Mutating a minibinder against a Flavobacterium micrococcal nuclease

The target is micrococcal nuclease from Flavobacterium, possibly a single domain of it: MKKNLLLLFLVFASVVSAQEATPTIENINSFEGKTITICEKVTGVHETKGENVILNFGKAYPNNAFSIIIFKRDREKFSYNPLEFLNEKTICITGTVIMYKGKPEIVIKYESEIVIK

The starting binder has 81 residues: MSAKEDVIEYIRENVGPEEAERFIGEFERLYDRLAARNPALAEAAPRFFDEDTSPEESVRQVLEYLKPTLAEVLAQEAAAQ

Backbone model:
Amino acid sequence: MKKNLLLLFLVFASVVSAQEATPTIENINSFEGKTITICEKVTGVHETKGENVILNFGKAYPNNAFSIIIFKRDREKFSYNPLEFLNEKTICITGTVIMYKGKPEIVIKYESEIVIK
Amino acid sequence: MSAKEDVIEYIRENVGPEEAERFIGEFERLYDRLAARNPALAEAAPRFFDEDTSPEESVRQVLEYLKPTLAEVLAQEAAAQ
């Protein structure tokens, strides 16, 4: 088949591969800068000195696969205390992946960005 | 209060007034350009406040997050052209 068809196939295959890569604790590093939805069990919670809430996923801190952070200013937008209510729950998080000190992290601003299963 | 306002307030409260003005100017230029393209990435800036280091170093960490992040977003836009 002509080389032009091969180029179209390679472009199409790249798009298909991206659509087939569901975000997980195993692949989240590849989503830096992307807005994703990921569903995982909360494996640890803590409050920073600045009163931000950190939720950890995967192995226990410091070997966790990723975290979310809820800044102090955003905690009042929640109808529950995320420091207490979300621990041990399986949740789906929608947000944009950043890298913080070499680990993926998602900033959550609104309760609607978390769906509790 | 927005993430932008949090950073500006941090700088004003923790850095000397002449240094604060310089840092705020540089921060705002980088922040506004990034936020226009990807607000979620810009809104992460306050994450880089580090209570175990000096306020000036924490501000540098914010700038060291914003600069390459903006550069990457701009590079991706140029490649998509």

The site lies mostly on the target's strands, where I69, I98, Y100 and V107 offer nonpolar surface alongside T96 and the acidic E105. Target loops add F71 and the lysines K49, K101 and K109, and a helix supplies R73. The binder meets this surface mainly with its third helix and the following loop. Every structure and outcome here is computed, with predictions standing in for laboratory measurements. Each design is made from the best so far, called the incumbent.

1. Per the model, D52L probably leaves affinity about the same. In the binder's loop, D52 forms a salt bridge with target K49, whereas leucine finds no lasting partner. That bridge appears to contribute little, and the starting design remains the incumbent.

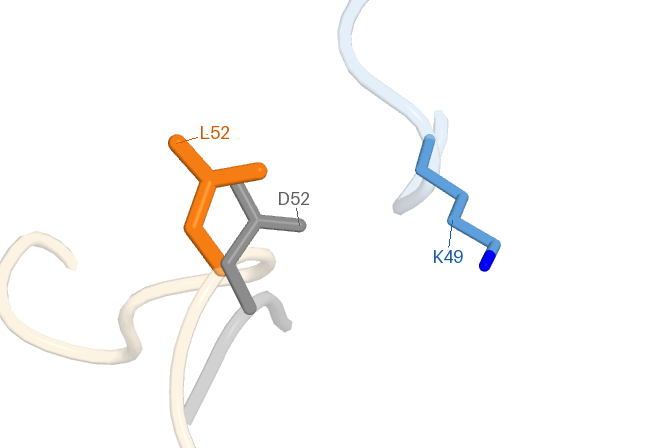
D52L with target K49, showing the old side chain in gray, the new one in orange and the target in blue. Throughout, dashed lines are the polar contacts of just the one model drawn; the text follows the consensus of the predictions, so the two can differ.

2. Predicted binding after R47H and V62A: improved. On the third helix, histidine keeps arginine's packing against target I69, F71 and Y100, while a hydrogen bond replaces the salt bridge to target E105. Position 62, on the fourth helix, makes no steady contact before or after. The binder shifts, bringing its M1 backbone and E43 to target R73 and moving its L41 from target T96 to I98. The compact ring may fit better, but neither mutation is tested alone. Both carry forward.

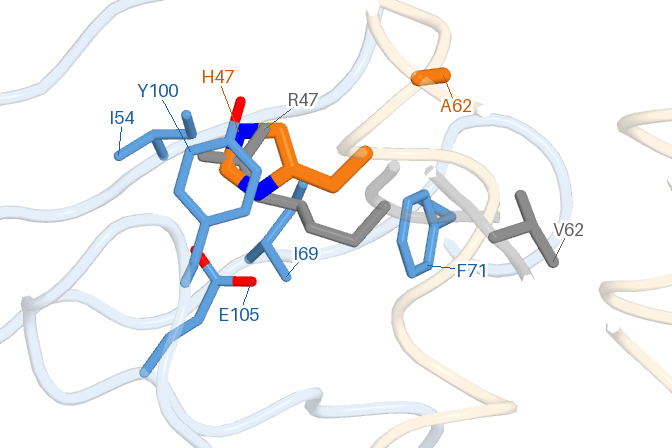
R47H and V62A with target I54, I69, F71, Y100 and E105.

3. The model places L41Y above the incumbent. Leucine, early in the third helix, rests against target I98. Tyrosine preserves that contact and also packs against target G33, hydrogen bonding to its backbone. A longer side chain with a polar tip plausibly suits this mix of nonpolar surface and accessible backbone. Y41 is kept.

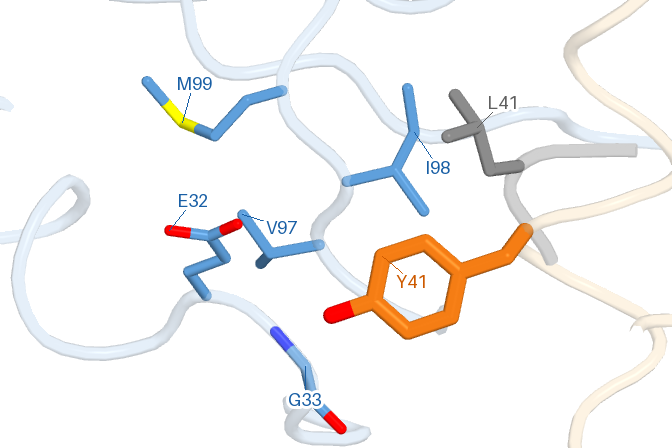
L41Y with target E32, G33, V97, I98 and M99.

4. Judged against the incumbent, the H47D variant's predicted hold is far looser. Histidine lies against target I69, F71 and Y100 and hydrogen bonds to E105; with aspartate, the model cannot place the binder reliably. A short carboxylate would likely cover those nonpolar groups poorly and repel the target's glutamate. H47 stays.

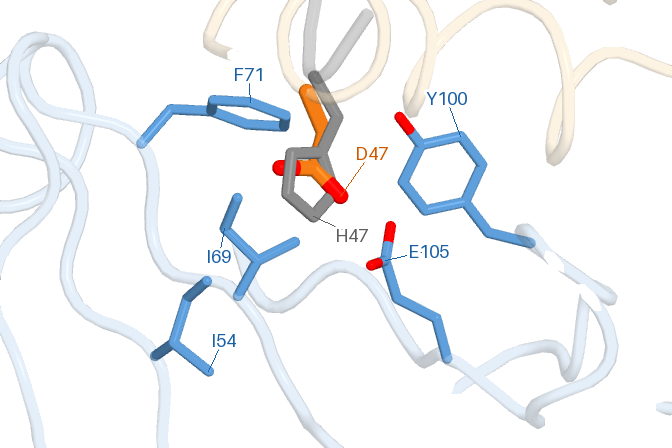
H47D with target I54, I69, F71, Y100 and E105.

5. When A44I and A45V enter the third helix, predicted binding improves. A44 touches only target I98, while isoleucine extends to Y100, E105 and V107 as well. Position 45 has no persistent target contact in either form. Binder Y65 also settles against target I98, although binder Y41 loses its hydrogen bond to target G33. Fuller nonpolar packing at 44 is the likely explanation, but a contribution from V45 cannot be excluded. Both join the incumbent.

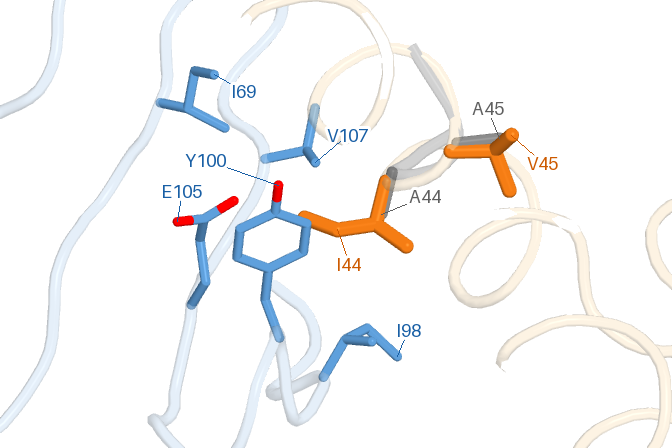
A44I and A45V with target I69, I98, Y100, E105 and V107.

6. Relative to the incumbent, I44E with E51W confers greatly diminished predicted binding. No dependable bound arrangement emerges. Glutamate at 44 would bring charge onto nonpolar surface near target E105. In the binder's loop, tryptophan would forfeit E51's salt bridge to target K101 and perhaps its hydrogen bond to target Y100. Either could be damaging, and neither is kept.

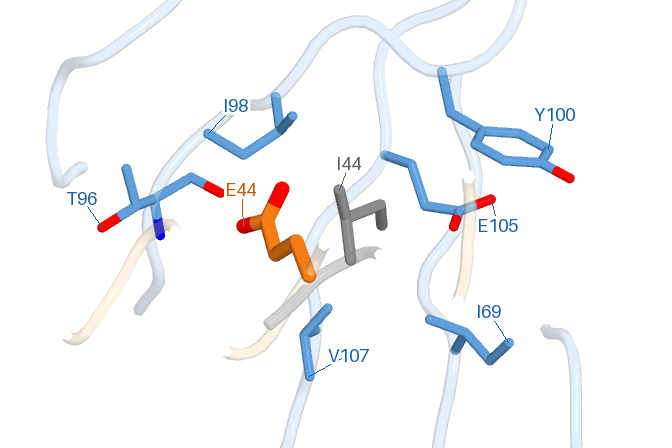
I44E, overlaid on the earlier design's pose, with target I69, T96, I98, Y100, E105 and V107.

7. Per the model, A40Y with Y41N lowers affinity sharply. On the third helix, tyrosine at 40 contacts target T96 just as alanine does. Asparagine at 41, however, only grazes target I98, where tyrosine covers both G33 and I98. Binder I44 and Y65 also lose some packing. Removing the ring at 41 seems the likelier cause, though the pair does not isolate it. The incumbent stands.

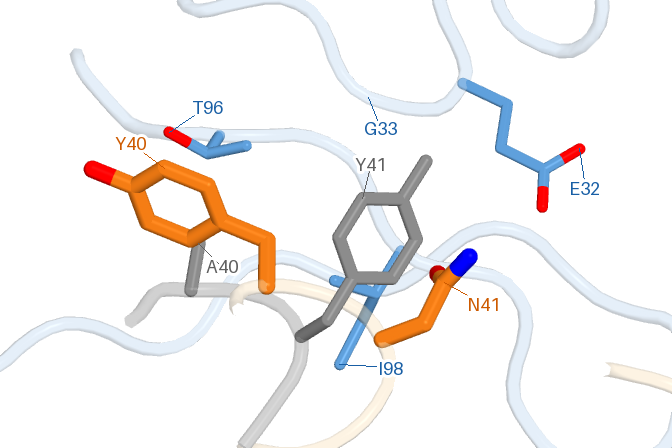
A40Y and Y41N with target E32, G33, T96 and I98.

8. Predicted binding after F48M and E51L: greatly reduced. F48, late in the third helix, leans on target Y100 and K101, but methionine retains only Y100. Leucine at 51 merely brushes target K49 and K101, giving up glutamate's hydrogen bonds and salt bridge. Together they appear to loosen the grip around target K101, which also loses its hydrogen bond with binder Q61. Both are dropped.

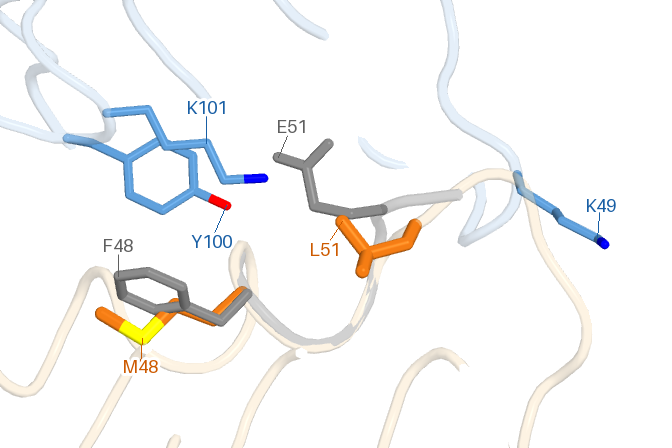
F48M and E51L with target K49, Y100 and K101.

9. The model places P46R with D50H far below the incumbent. Proline, in the third helix, sits against target F71; arginine keeps that contact but brings positive charge close to target R73. In the binder's loop, D50 hydrogen bonds to target T48, N52 and the G50 backbone, whereas histidine simply rests on G50. A poorer fit at 46 and the lost polar network could both matter. Neither mutation carries forward.

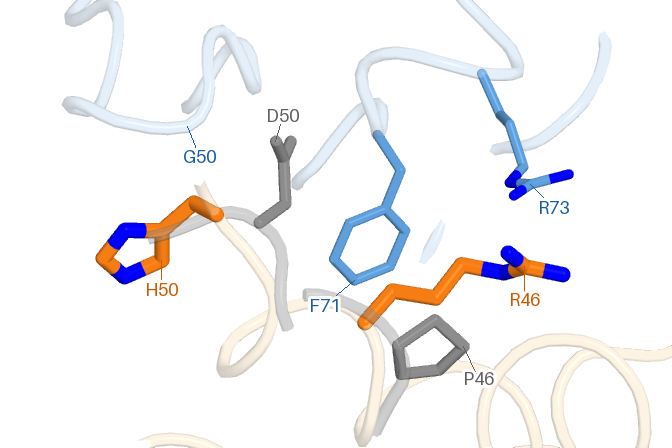
P46R and D50H with target G50, F71 and R73, the old binder overlaid on the new pose.

10. Judged against the incumbent, the variant with I44R and H47Y has a far looser predicted hold. The model settles on no trustworthy placement, so the new contacts are unknown. Arginine may suit the target's I98 and V107 surface poorly, and tyrosine may be too large for histidine's place by target I69, F71 and Y100. The incumbent is unchanged.

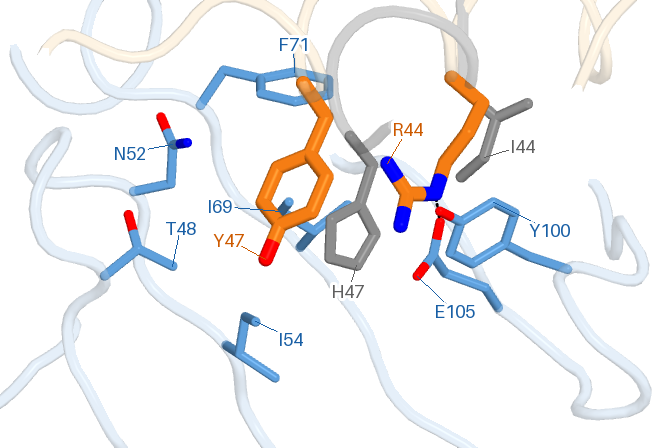
I44R and H47Y with target residues including I69, F71, Y100 and E105.

11. When Q61E is introduced, predicted binding holds about steady. On the fourth helix, a hydrogen bond to target K101 becomes a salt bridge. The added attraction may be offset by the cost of drawing a charged group away from water. Q61 stays.

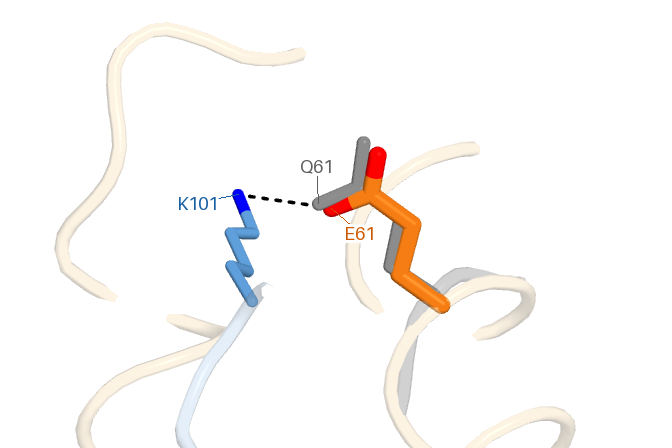
Q61E with target K101.

12. Compared with the incumbent, P46K confers much weaker predicted binding. Lysine still lies against target F71, but its charge approaches target R73. Binder I44 also loses target V107, and binder Y65 loses target I98. Repulsion may contribute, while the wider losses suggest that replacing the compact proline changes how the helix sits. P46 is retained.

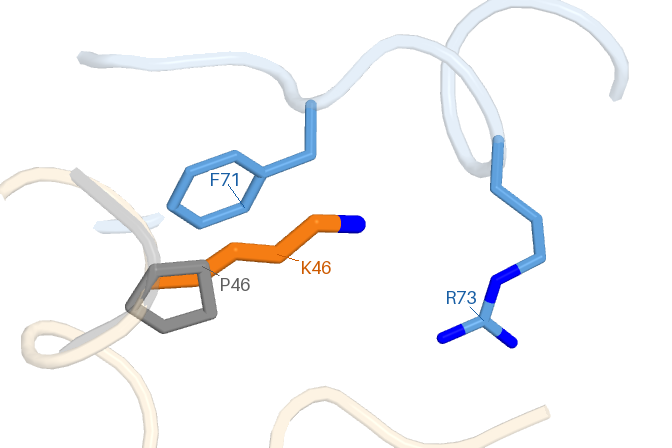
P46K with target F71 and R73.

13. Per the model, Y41P with F48N lowers affinity severely. The binder has no reliable placement without these rings, which otherwise cover target G33 and I98 from position 41 and target Y100 and K101 from position 48. Proline could also distort the third helix, so packing and backbone effects cannot be separated. Both mutations are discarded.

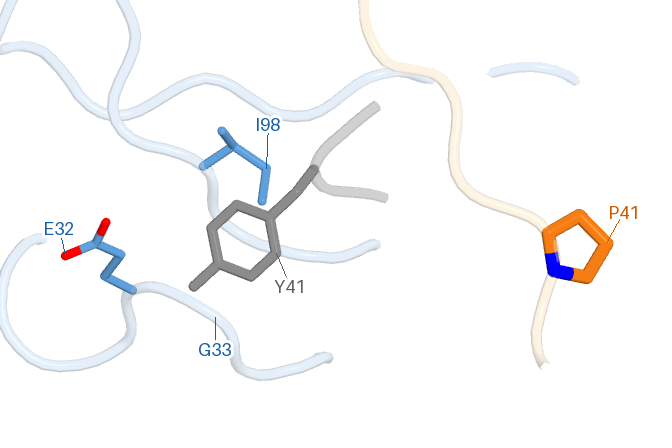
Y41P, overlaid on the earlier design's pose, with target E32, G33 and I98.

14. Predicted binding after I44K: greatly reduced. Lysine still reaches target I98, Y100 and E105, and even forms a salt bridge with E105. It loses target V107, however, and binder F48 and Y65 lose contact with target K101 and I98, respectively. This single mutation suggests that branched, nonpolar bulk is worth more here than a charge pair. I44 stays.

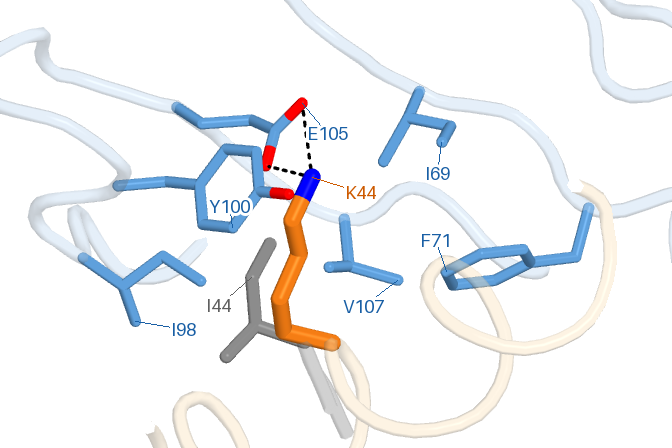
I44K with target I69, F71, I98, Y100, E105 and V107.

15. The model places S2D with P46Y far below the incumbent. Near the binder's N terminus, either residue at position 2 only skims target R73. Tyrosine at 46 keeps target F71 and adds packing and a hydrogen bond with R73, yet binder I44 loses target E105 and V107. Because tyrosine is neutral, disturbed seating of the helix fits the replacements at 46 better than repulsion alone, although S2D may contribute. Neither is kept.

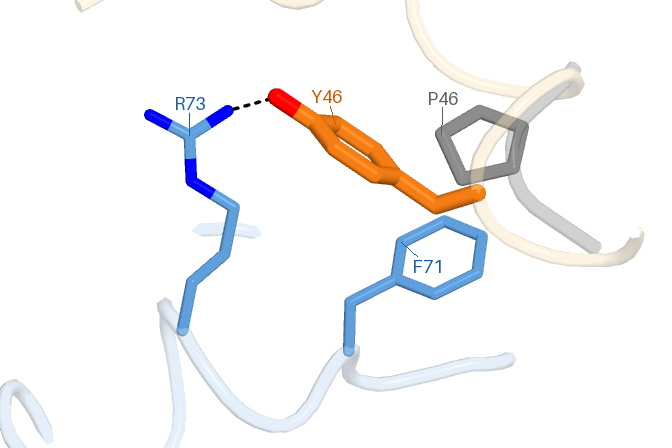
P46Y with target F71 and R73.

16. Judged against the incumbent, the variant with E43R and Y65Q has a much looser predicted hold. Its bound position is uncertain. On the third helix, E43 forms a salt bridge with target K109, which arginine would be expected to repel. On the fourth, glutamine removes the ring that rests on target I98. Either change could explain the decline, and both are set aside.

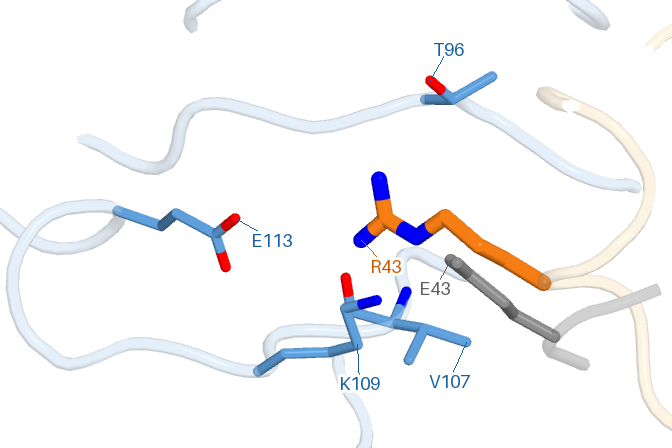
E43R, overlaid on the earlier design's pose, with target T96, V107, K109 and E113.

17. When D6N is introduced, predicted binding declines steeply. Aspartate on the first helix forms a salt bridge with target R73, while the similarly sized but neutral asparagine makes no stable contact. The binder's M1 backbone also releases R73, and its E43 and I44 lose some packing. This charge pair therefore seems to help position the whole binder. D6 stays.

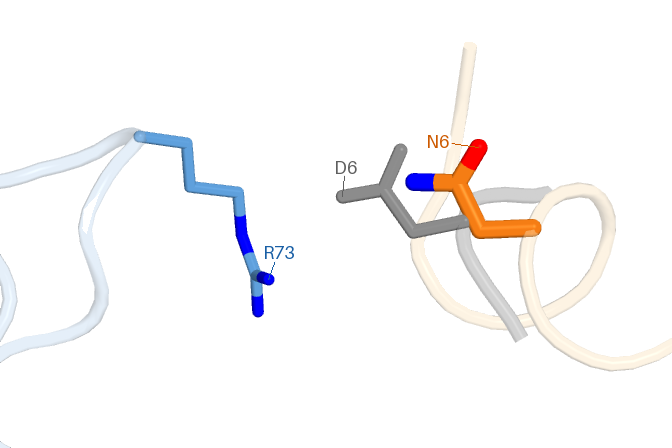
D6N with target R73.

The best overall is design 5, which carries L41Y, A44I, A45V, R47H and V62A. Its interface is modelled with confidence, and its predicted binding is far better than the starting binder's.

Its sequence is: MSAKEDVIEYIRENVGPEEAERFIGEFERLYDRLAARNPAYAEIVPHFFDEDTSPEESVRQALEYLKPTLAEVLAQEAAAQ

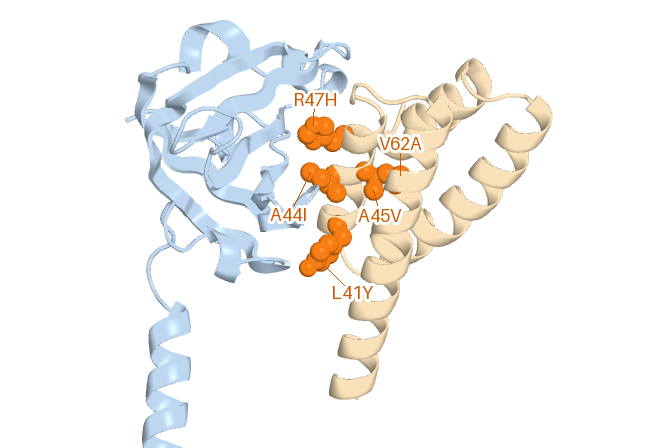
The final complex, with the target in pale blue, the binder in pale orange and side chains that differ from the start as orange spheres.

The predictions favor a binder whose third helix fits closely over the target's nonpolar surface. That means tyrosine at 41 against target G33 and I98, a branched hydrophobic residue at 44 against target I98, Y100 and V107, and a compact proline at 46 against target F71. Histidine at 47 combines ring packing with a hydrogen bond to target E105. The binder's aromatic F48 and Y65 also look worth keeping, though they are changed only alongside other residues.

Around this core, the predictions favor well-placed acidic side chains. The clearest is binder D6, facing target R73. Paired mutations also support E43 facing target K109, D50 facing target T48 and N52, and E51 facing target K101, while charge at binder positions 52 and 61 seems optional. The predictions disfavor charge at 44, aspartate at 47, long or bulky replacements at 46, and new polar contacts that come at the expense of the central packing.